User: What surface does this minibinder cover on the HTH TFE/IIEalpha-type domain of Cenarchaeum symbiosum transcription factor E?

Target: YEDPFIRIAVMIGGDEYLKVARSLLKAEDATDEEIASSTGLRINMVRKVLYDLFGKSLISGVRVKDERKGWFVYRWRSRREEVE

Starting binder: SKKIKKKIKKTSKEISNLLEELEKKVVRDLGDPGDDVENMMIDANDLSDEALLMMYEDLEDMADAVIKKYPDYKDILKKIKKKAKKVRKLIKQQ

Predicted starting complex, target first:
Amino acid sequence: YEDPFIRIAVMIGGDEYLKVARSLLKAEDATDEEIASSTGLRINMVRKVLYDLFGKSLISGVRVKDERKGWFVYRWRSRREEVE
Amino acid sequence: SKKIKKKIKKTSKEISNLLEELEKKVVRDLGDPGDDVENMMIDANDLSDEALLMMYEDLEDMADAVIKKYPDYKDILKKIKKKAKKVRKLIKQQ
Repeated sequence: YEDPFIRIAVMIGGDEYLKVARSLLKAEDATDEEIASSTGLRINMVRKVLYDLFGKSLISGVRVKDERKGWFVYRWRSRREEVE
Repeated sequence: SKKIKKKIKKTSKEISNLLEELEKKVVRDLGDPGDDVENMMIDANDLSDEALLMMYEDLEDMADAVIKKYPDYKDILKKIKKKAKKVRKLIKQQ
């Protein structure tokens, strides 16, 4: 894995982290729902991966109200300075 | 501290148990958990304090929305919300 962000994600949790990390890099920013759709992973798994990466300062997110669901979701993106 | 970390872990387990209880009741009554309850089914294991703060803030927000959609489950959803708020306060005390 040439991309440092991808390498770190794989080291943390393997295949599921790889899929989430690749999807996020391709999209540049994404919600958990968009990542779940692109990877085929269950939403709960995607969200746990994203919280874990966030807690490790590898991603950041902007909190946005989803009017349809009635709760806040995040637009996530990788943090370039944490992976150089 | 050690004492606060133990309380965080204990309360997180209580939340997990309440979420399992909620899911079982909804499946029994309605046949499946639906997207709303599935979104609330979280896993706190091996997450940092910062990740837990975010996750439990989101859980409180979801509980508020789900109470409006499923008022019959209000009591258990309020318990989940109250315990999630407690964990966030404990983390902030560290």

Expert: It covers an aromatic patch formed by the target's Tyr51, Phe54, Trp71 and Tyr74, along with the positively charged Arg42, Arg47, Lys48 and Arg63. The binder's third helix lies across the aromatics, while its second helix and the following loop meet most of the charges. All structures and binding outcomes here are computed, not measured.

User: Is a binder with isoleucine in place of Asn39 predicted to bind more strongly?

Expert: Yes, it appears to, and it becomes the working design. In the second helix, asparagine hydrogen-bonds to target Arg47 and touches Trp71. Isoleucine gives up those bonds but packs against both residues and target Ile43, suggesting that this spot rewards nonpolar contact. Binder Ile42 also settles onto the target.

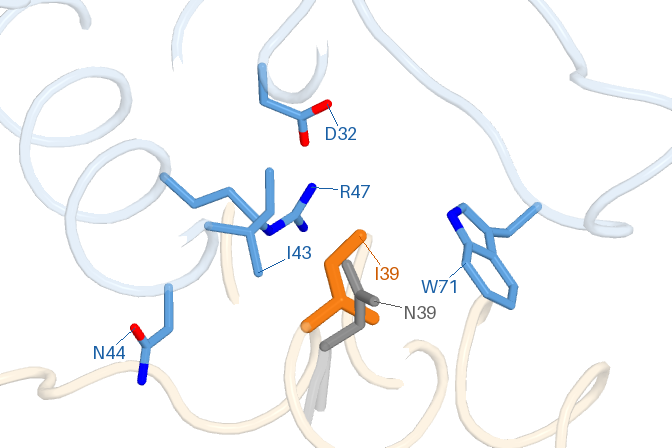
Isoleucine (orange) in place of Asn39 (gray), with target residues including Ile43, Arg47 and Trp71 in blue. The close-ups each come from a single predicted structure, whose polar contacts are dashed; the discussion ignores those that don't recur across predictions.

User: Is the effect of tyrosine in place of Ile39 and lysine in place of Glu50 positive, negative or null?

Expert: Positive for predicted affinity, so both carry forward. Tyrosine keeps isoleucine's packing partners and adds a hydrogen bond to target Asp32. Where glutamate only grazes target Phe54 and Gly55, lysine rests against them and hydrogen-bonds to Ser57. Either swap could be responsible.

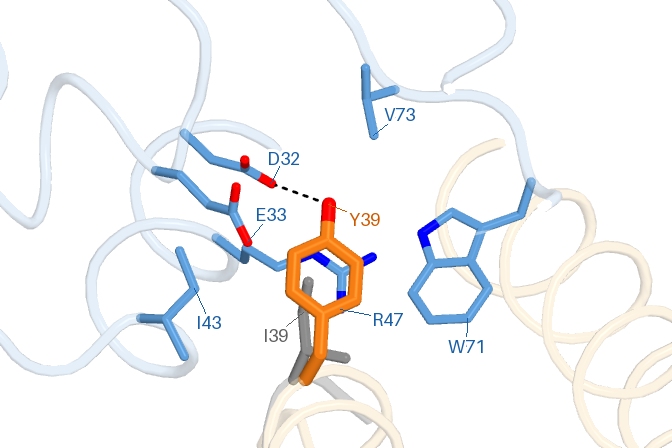
Tyrosine in place of Ile39, near target Asp32, Ile43, Arg47 and Trp71.

User: Take tryptophan in place of Asp36, aspartate in place of Met40, histidine in place of Lys50 and valine in place of Met54. Do they undermine the working design?

Expert: Yes, predicted binding is far weaker, and no reliable bound arrangement emerges. Binder Met54 nestles among target Tyr51, Phe54, Tyr74 and Trp76, which valine may be too short to reach, but the other swaps could also be at fault.

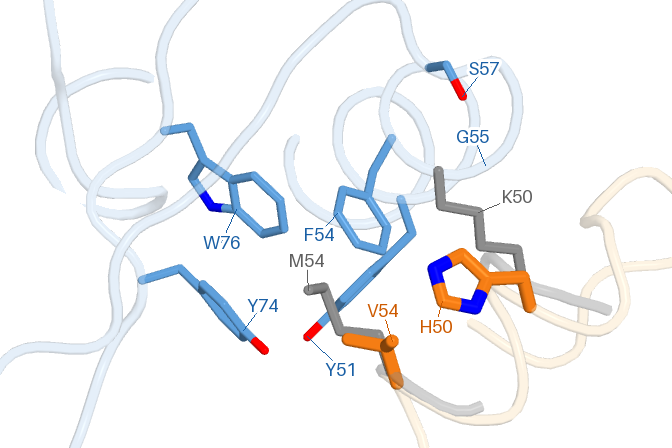
Valine in place of Met54 and histidine in place of Lys50, near target Tyr51, Phe54 and Ser57.

User: Does serine in place of Lys50 gain or lose affinity?

Expert: It loses a little predicted affinity. Serine hardly reaches target Phe54 and Gly55 and lacks lysine's bond to Ser57, which may account for the dip.

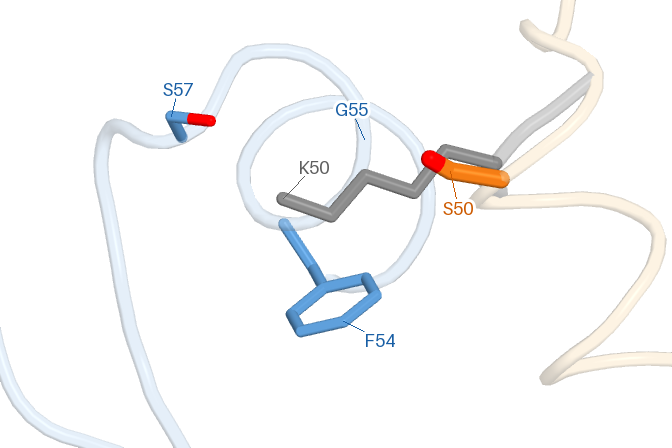
Serine in place of Lys50, beside target Phe54, Gly55 and Ser57.

User: Say the binder has aspartate in place of Glu38 and proline in place of Ala51. Gain, loss or no real change?

Expert: A slight predicted loss. Aspartate preserves the salt bridge to target Arg42, and proline still meets target Tyr51, but binder Lys50 slips off Gly55. Proline can strain a helix, though its effect isn't isolated here.

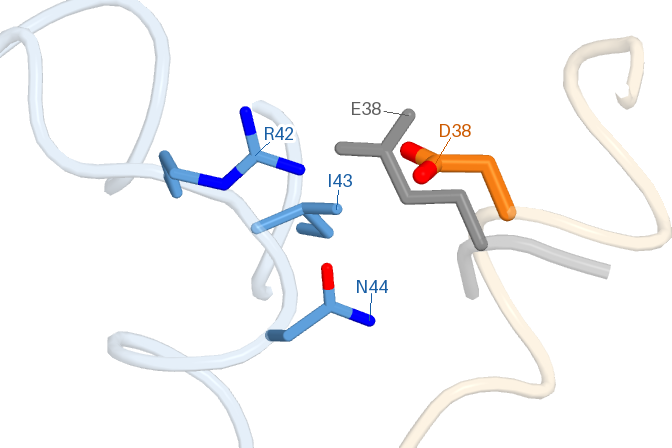
Aspartate in place of Glu38, beside target Arg42 and Asn44.

User: Weaker or stronger with tyrosine in place of Leu47?

Expert: Weaker, the model predicts. Tyrosine keeps leucine's contacts with target Lys48 and Asp52 and adds Tyr51, but binder Asp43 and Asn45 lose their salt bridge and hydrogen bond to Lys48. The larger ring may unsettle the loop.

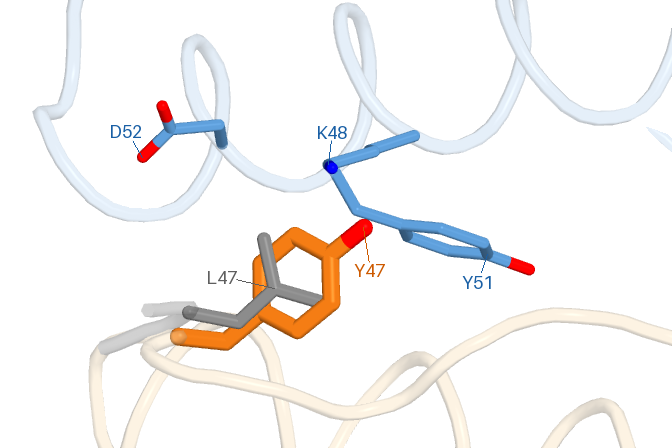
Tyrosine in place of Leu47, near target Lys48, Tyr51 and Asp52.

User: Is methionine in place of Lys50 predicted to strengthen binding?

Expert: No, it appears comparable, and lysine stays. Methionine touches target Gly55 but loses Phe54 and the Ser57 hydrogen bond, so that bond seems dispensable.

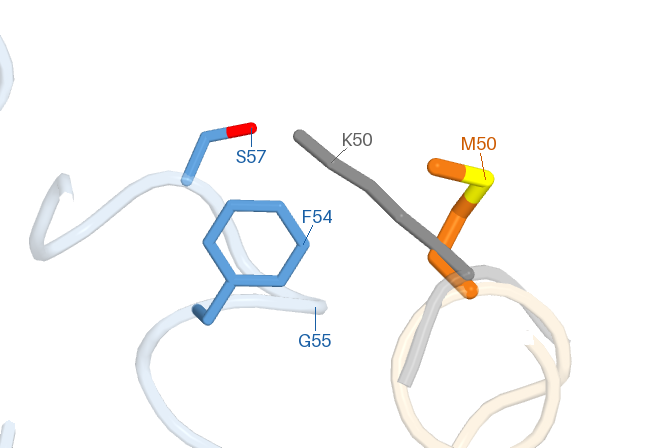
Methionine in place of Lys50, beside target Phe54, Gly55 and Ser57.

User: What about phenylalanine in place of Asp36, lysine in place of Leu47, phenylalanine in place of Met55 and tryptophan in place of Met62? Positive, negative or null?

Expert: Strongly negative in the prediction, with no dependable placement on the target. Binder Asp36 and Met62 both lie against target Trp71, where large rings might crowd, and the new lysine might repel target Lys48. The causes can't be separated.

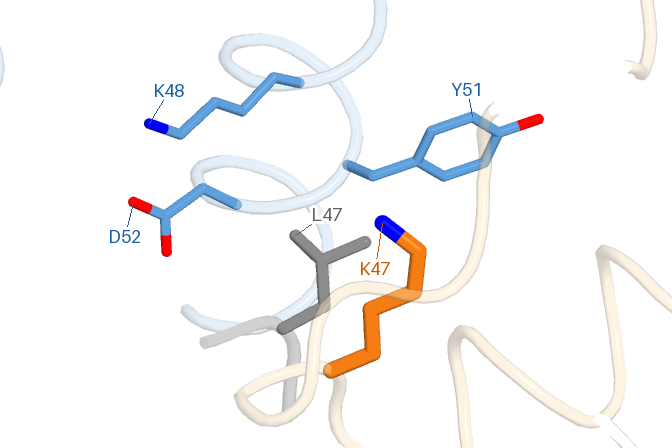
Lysine in place of Leu47, near target Lys48, Tyr51 and Asp52.

User: Does glutamine in place of Met41 undermine the working design?

Expert: No, its predicted binding keeps pace, but it isn't adopted. This loop position goes from brushing target Asn44 to making a backbone hydrogen bond with it, while binder Ile42 loses touch with target Arg47.

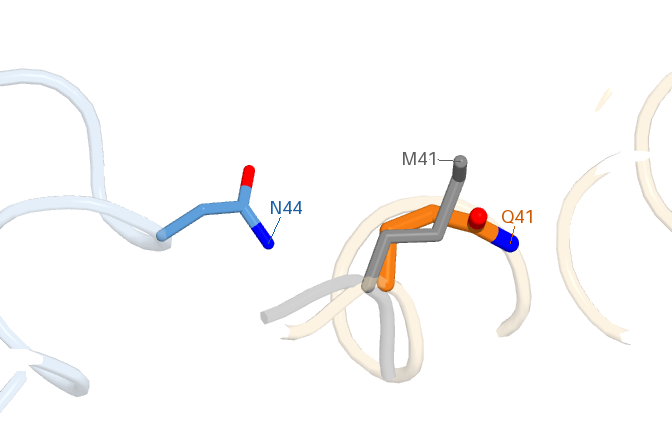
Glutamine in place of Met41, beside target Asn44.

User: Tell me whether affinity rises or falls with valine in place of Ile42, aspartate in place of Asn45, alanine in place of Lys50 and phenylalanine in place of Met55.

Expert: Neither; predicted affinity is about the same, and the working design stands. Valine holds target Arg47 and Lys48 but loses Tyr51, which phenylalanine contacts as methionine does. Aspartate and alanine drop the hydrogen bonds to target Lys48 and Ser57. The contacts don't explain why these losses are tolerated.

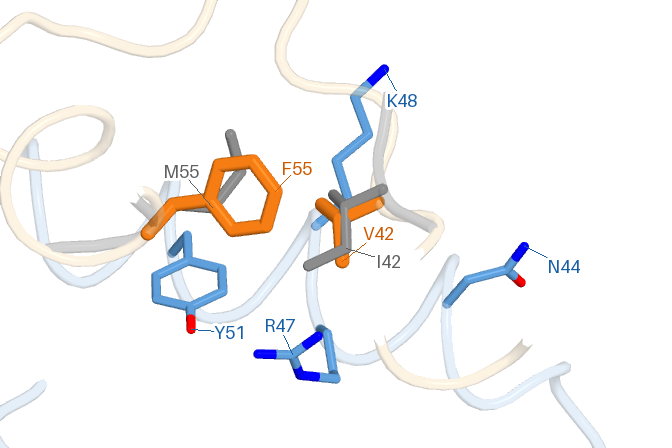
Valine in place of Ile42 and phenylalanine in place of Met55, near target Arg47, Lys48 and Tyr51.

User: Suppose it has tyrosine in place of Ser48, threonine in place of Lys50, methionine in place of Ala51 and tyrosine in place of Met55. Gain, loss or no real change?

Expert: No real change in computed binding, so none is kept. Binder Tyr48 gains hydrogen bonds to target Asp52, and Met51 extends to target Lys48 and Asp52, but Thr50 retains only Gly55. Target Lys48 switches its salt bridge from binder Asp43 to Asp46. Gains and losses may cancel.

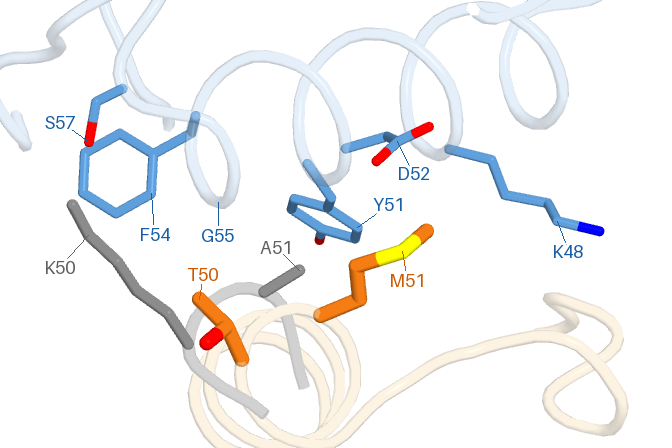
Methionine in place of Ala51 and threonine in place of Lys50, near target Lys48, Tyr51, Asp52 and Gly55.

User: Weaker or stronger with alanine in place of Met55?

Expert: Neither, by prediction, and methionine stays. Even alanine contacts target Tyr51, so a long side chain seems unnecessary here.

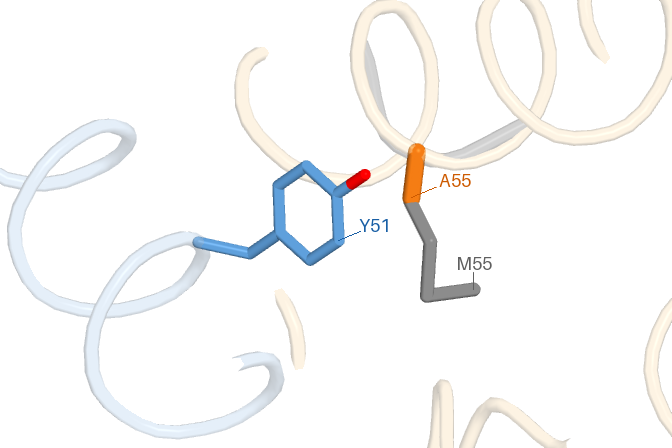
Alanine in place of Met55, beside target Tyr51.

User: Is a design with glutamine in place of Asp43 and threonine in place of Asp61 predicted to bind more strongly?

Expert: No, it appears to bind more weakly. Glutamine still touches target Lys48 but, being neutral, loses the salt bridge. Threonine stays on target Trp71 without aspartate's hydrogen bond to the Phe72 backbone. Binder Asp58 also loses its salt bridge to target Arg63. Together, these polar links probably matter.

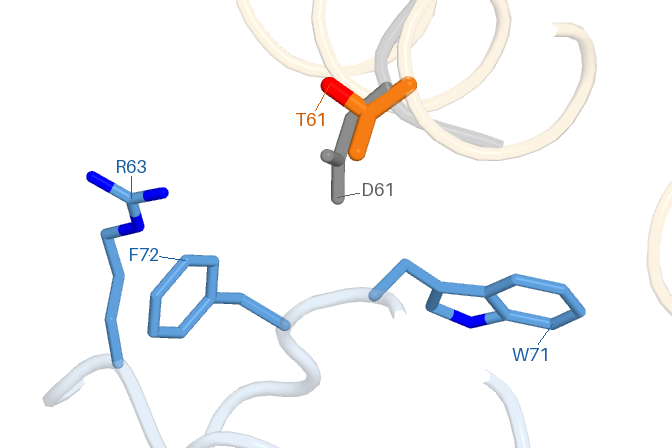
Threonine in place of Asp61, near target Arg63, Trp71 and Phe72.

User: Is the effect of glutamine in place of Tyr39 positive, negative or null?

Expert: Null, as modelled, so tyrosine remains. Glutamine still lies against target Ile43 and Trp71, and hydrogen-bonds to target Glu33 and Lys69 instead of Asp32. Packing combined with polar contacts may count for more than the ring itself.

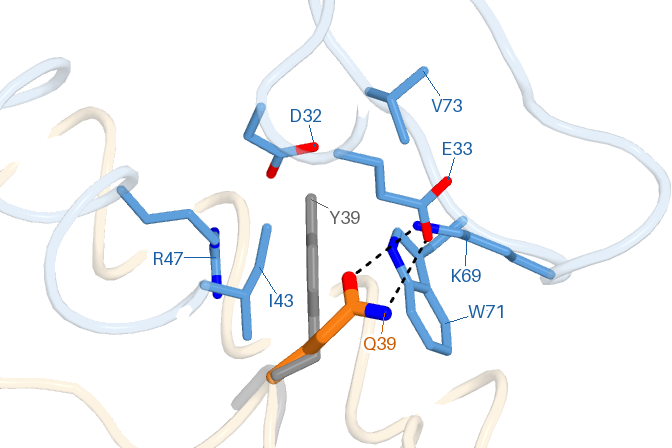
Glutamine in place of Tyr39, near target Glu33, Ile43, Lys69 and Trp71.

User: Do leucine in place of Lys50, tyrosine in place of Glu57, glutamate in place of Asp58 and threonine in place of Met62 undermine the working design?

Expert: Yes, expected binding falls sharply, and the complex is too uncertain to read new contacts from. Binder Asp58 bonds to target Tyr51, Tyr74 and Arg63, a network that the longer glutamate might disrupt, though no single swap can be blamed.

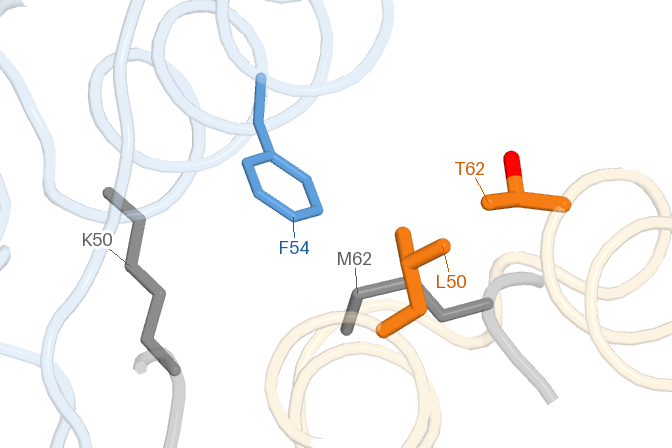
Leucine in place of Lys50 and threonine in place of Met62, with target Phe54 and the old binder overlaid on the new pose.

User: Is affinity gained or lost with valine in place of Ile42, threonine in place of Ala44, leucine in place of Met54 and tyrosine in place of Met55?

Expert: A little is gained in the prediction, making this the working design. Valine keeps target Arg47, Lys48 and Tyr51, while position 44 still makes no lasting contact. Leucine holds target Tyr51, Phe54 and Tyr74 but loses Trp76, and tyrosine takes over methionine's contact with Tyr51. These contacts leave the gain unexplained.

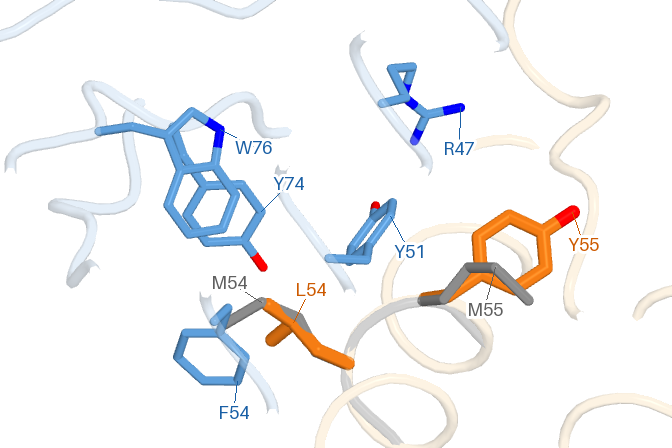
Leucine in place of Met54 and tyrosine in place of Met55, near target Tyr51, Phe54, Tyr74 and Trp76.

User: Say it carries histidine in place of Leu47 and leucine in place of Ser48. Gain, loss or no real change?

Expert: No real change is predicted, and neither is kept. Histidine adds a hydrogen bond to the backbone of target Lys48, but binder Asn45 loses its bond to that residue. Leucine, like serine, only skims the target.

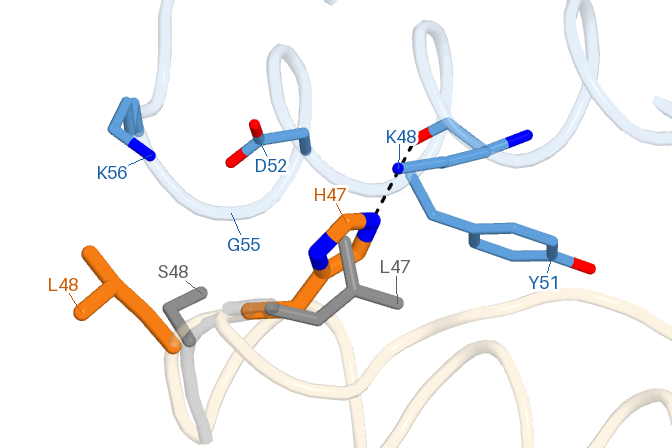
Histidine in place of Leu47 and leucine in place of Ser48, near target Lys48, Asp52 and Gly55.

User: Which design comes out best, and what does this target want?

Expert: The best is predicted to bind far better than the start and carries Tyr39, Val42, Thr44, Lys50, Leu54 and Tyr55.

Final binder: SKKIKKKIKKTSKEISNLLEELEKKVVRDLGDPGDDVEYMMVDTNDLSDKALLLYYEDLEDMADAVIKKYPDYKDILKKIKKKAKKVRKLIKQQ

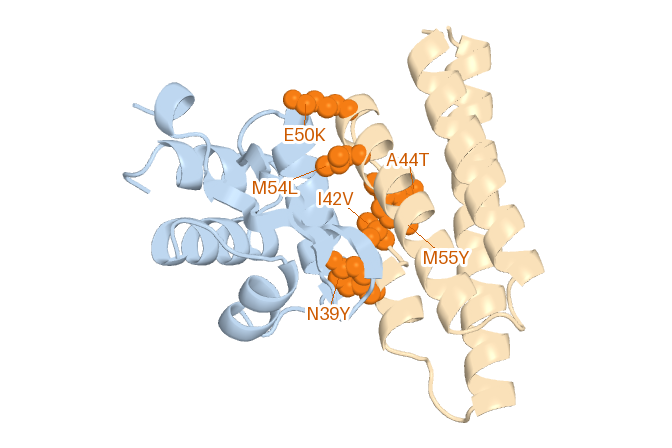
The final complex, with the target pale blue, the binder pale orange and side chains that differ from the start as orange spheres.

The predictions favor a residue at binder position 39 that packs against target Ile43 and Trp71 while hydrogen-bonding nearby, as tyrosine and glutamine do. They favor nonpolar side chains at 42, 54 and 62, around the target's Tyr51, Phe54 and Trp71. They also favor keeping binder Asp43, Asp58 and Asp61, which engage target Lys48, the Tyr51, Arg63 and Tyr74 cluster, and the Phe72 backbone, respectively. Support for those last six positions comes from contacts and combined swaps.

Binder position 55 is tolerant, and position 50 accepts lysine or methionine, with serine slightly behind. The predictions disfavor tyrosine at 47 and, less certainly, proline at 51, bulky rings at 36 and 62, and any change that leaves target Lys48 without an acidic partner.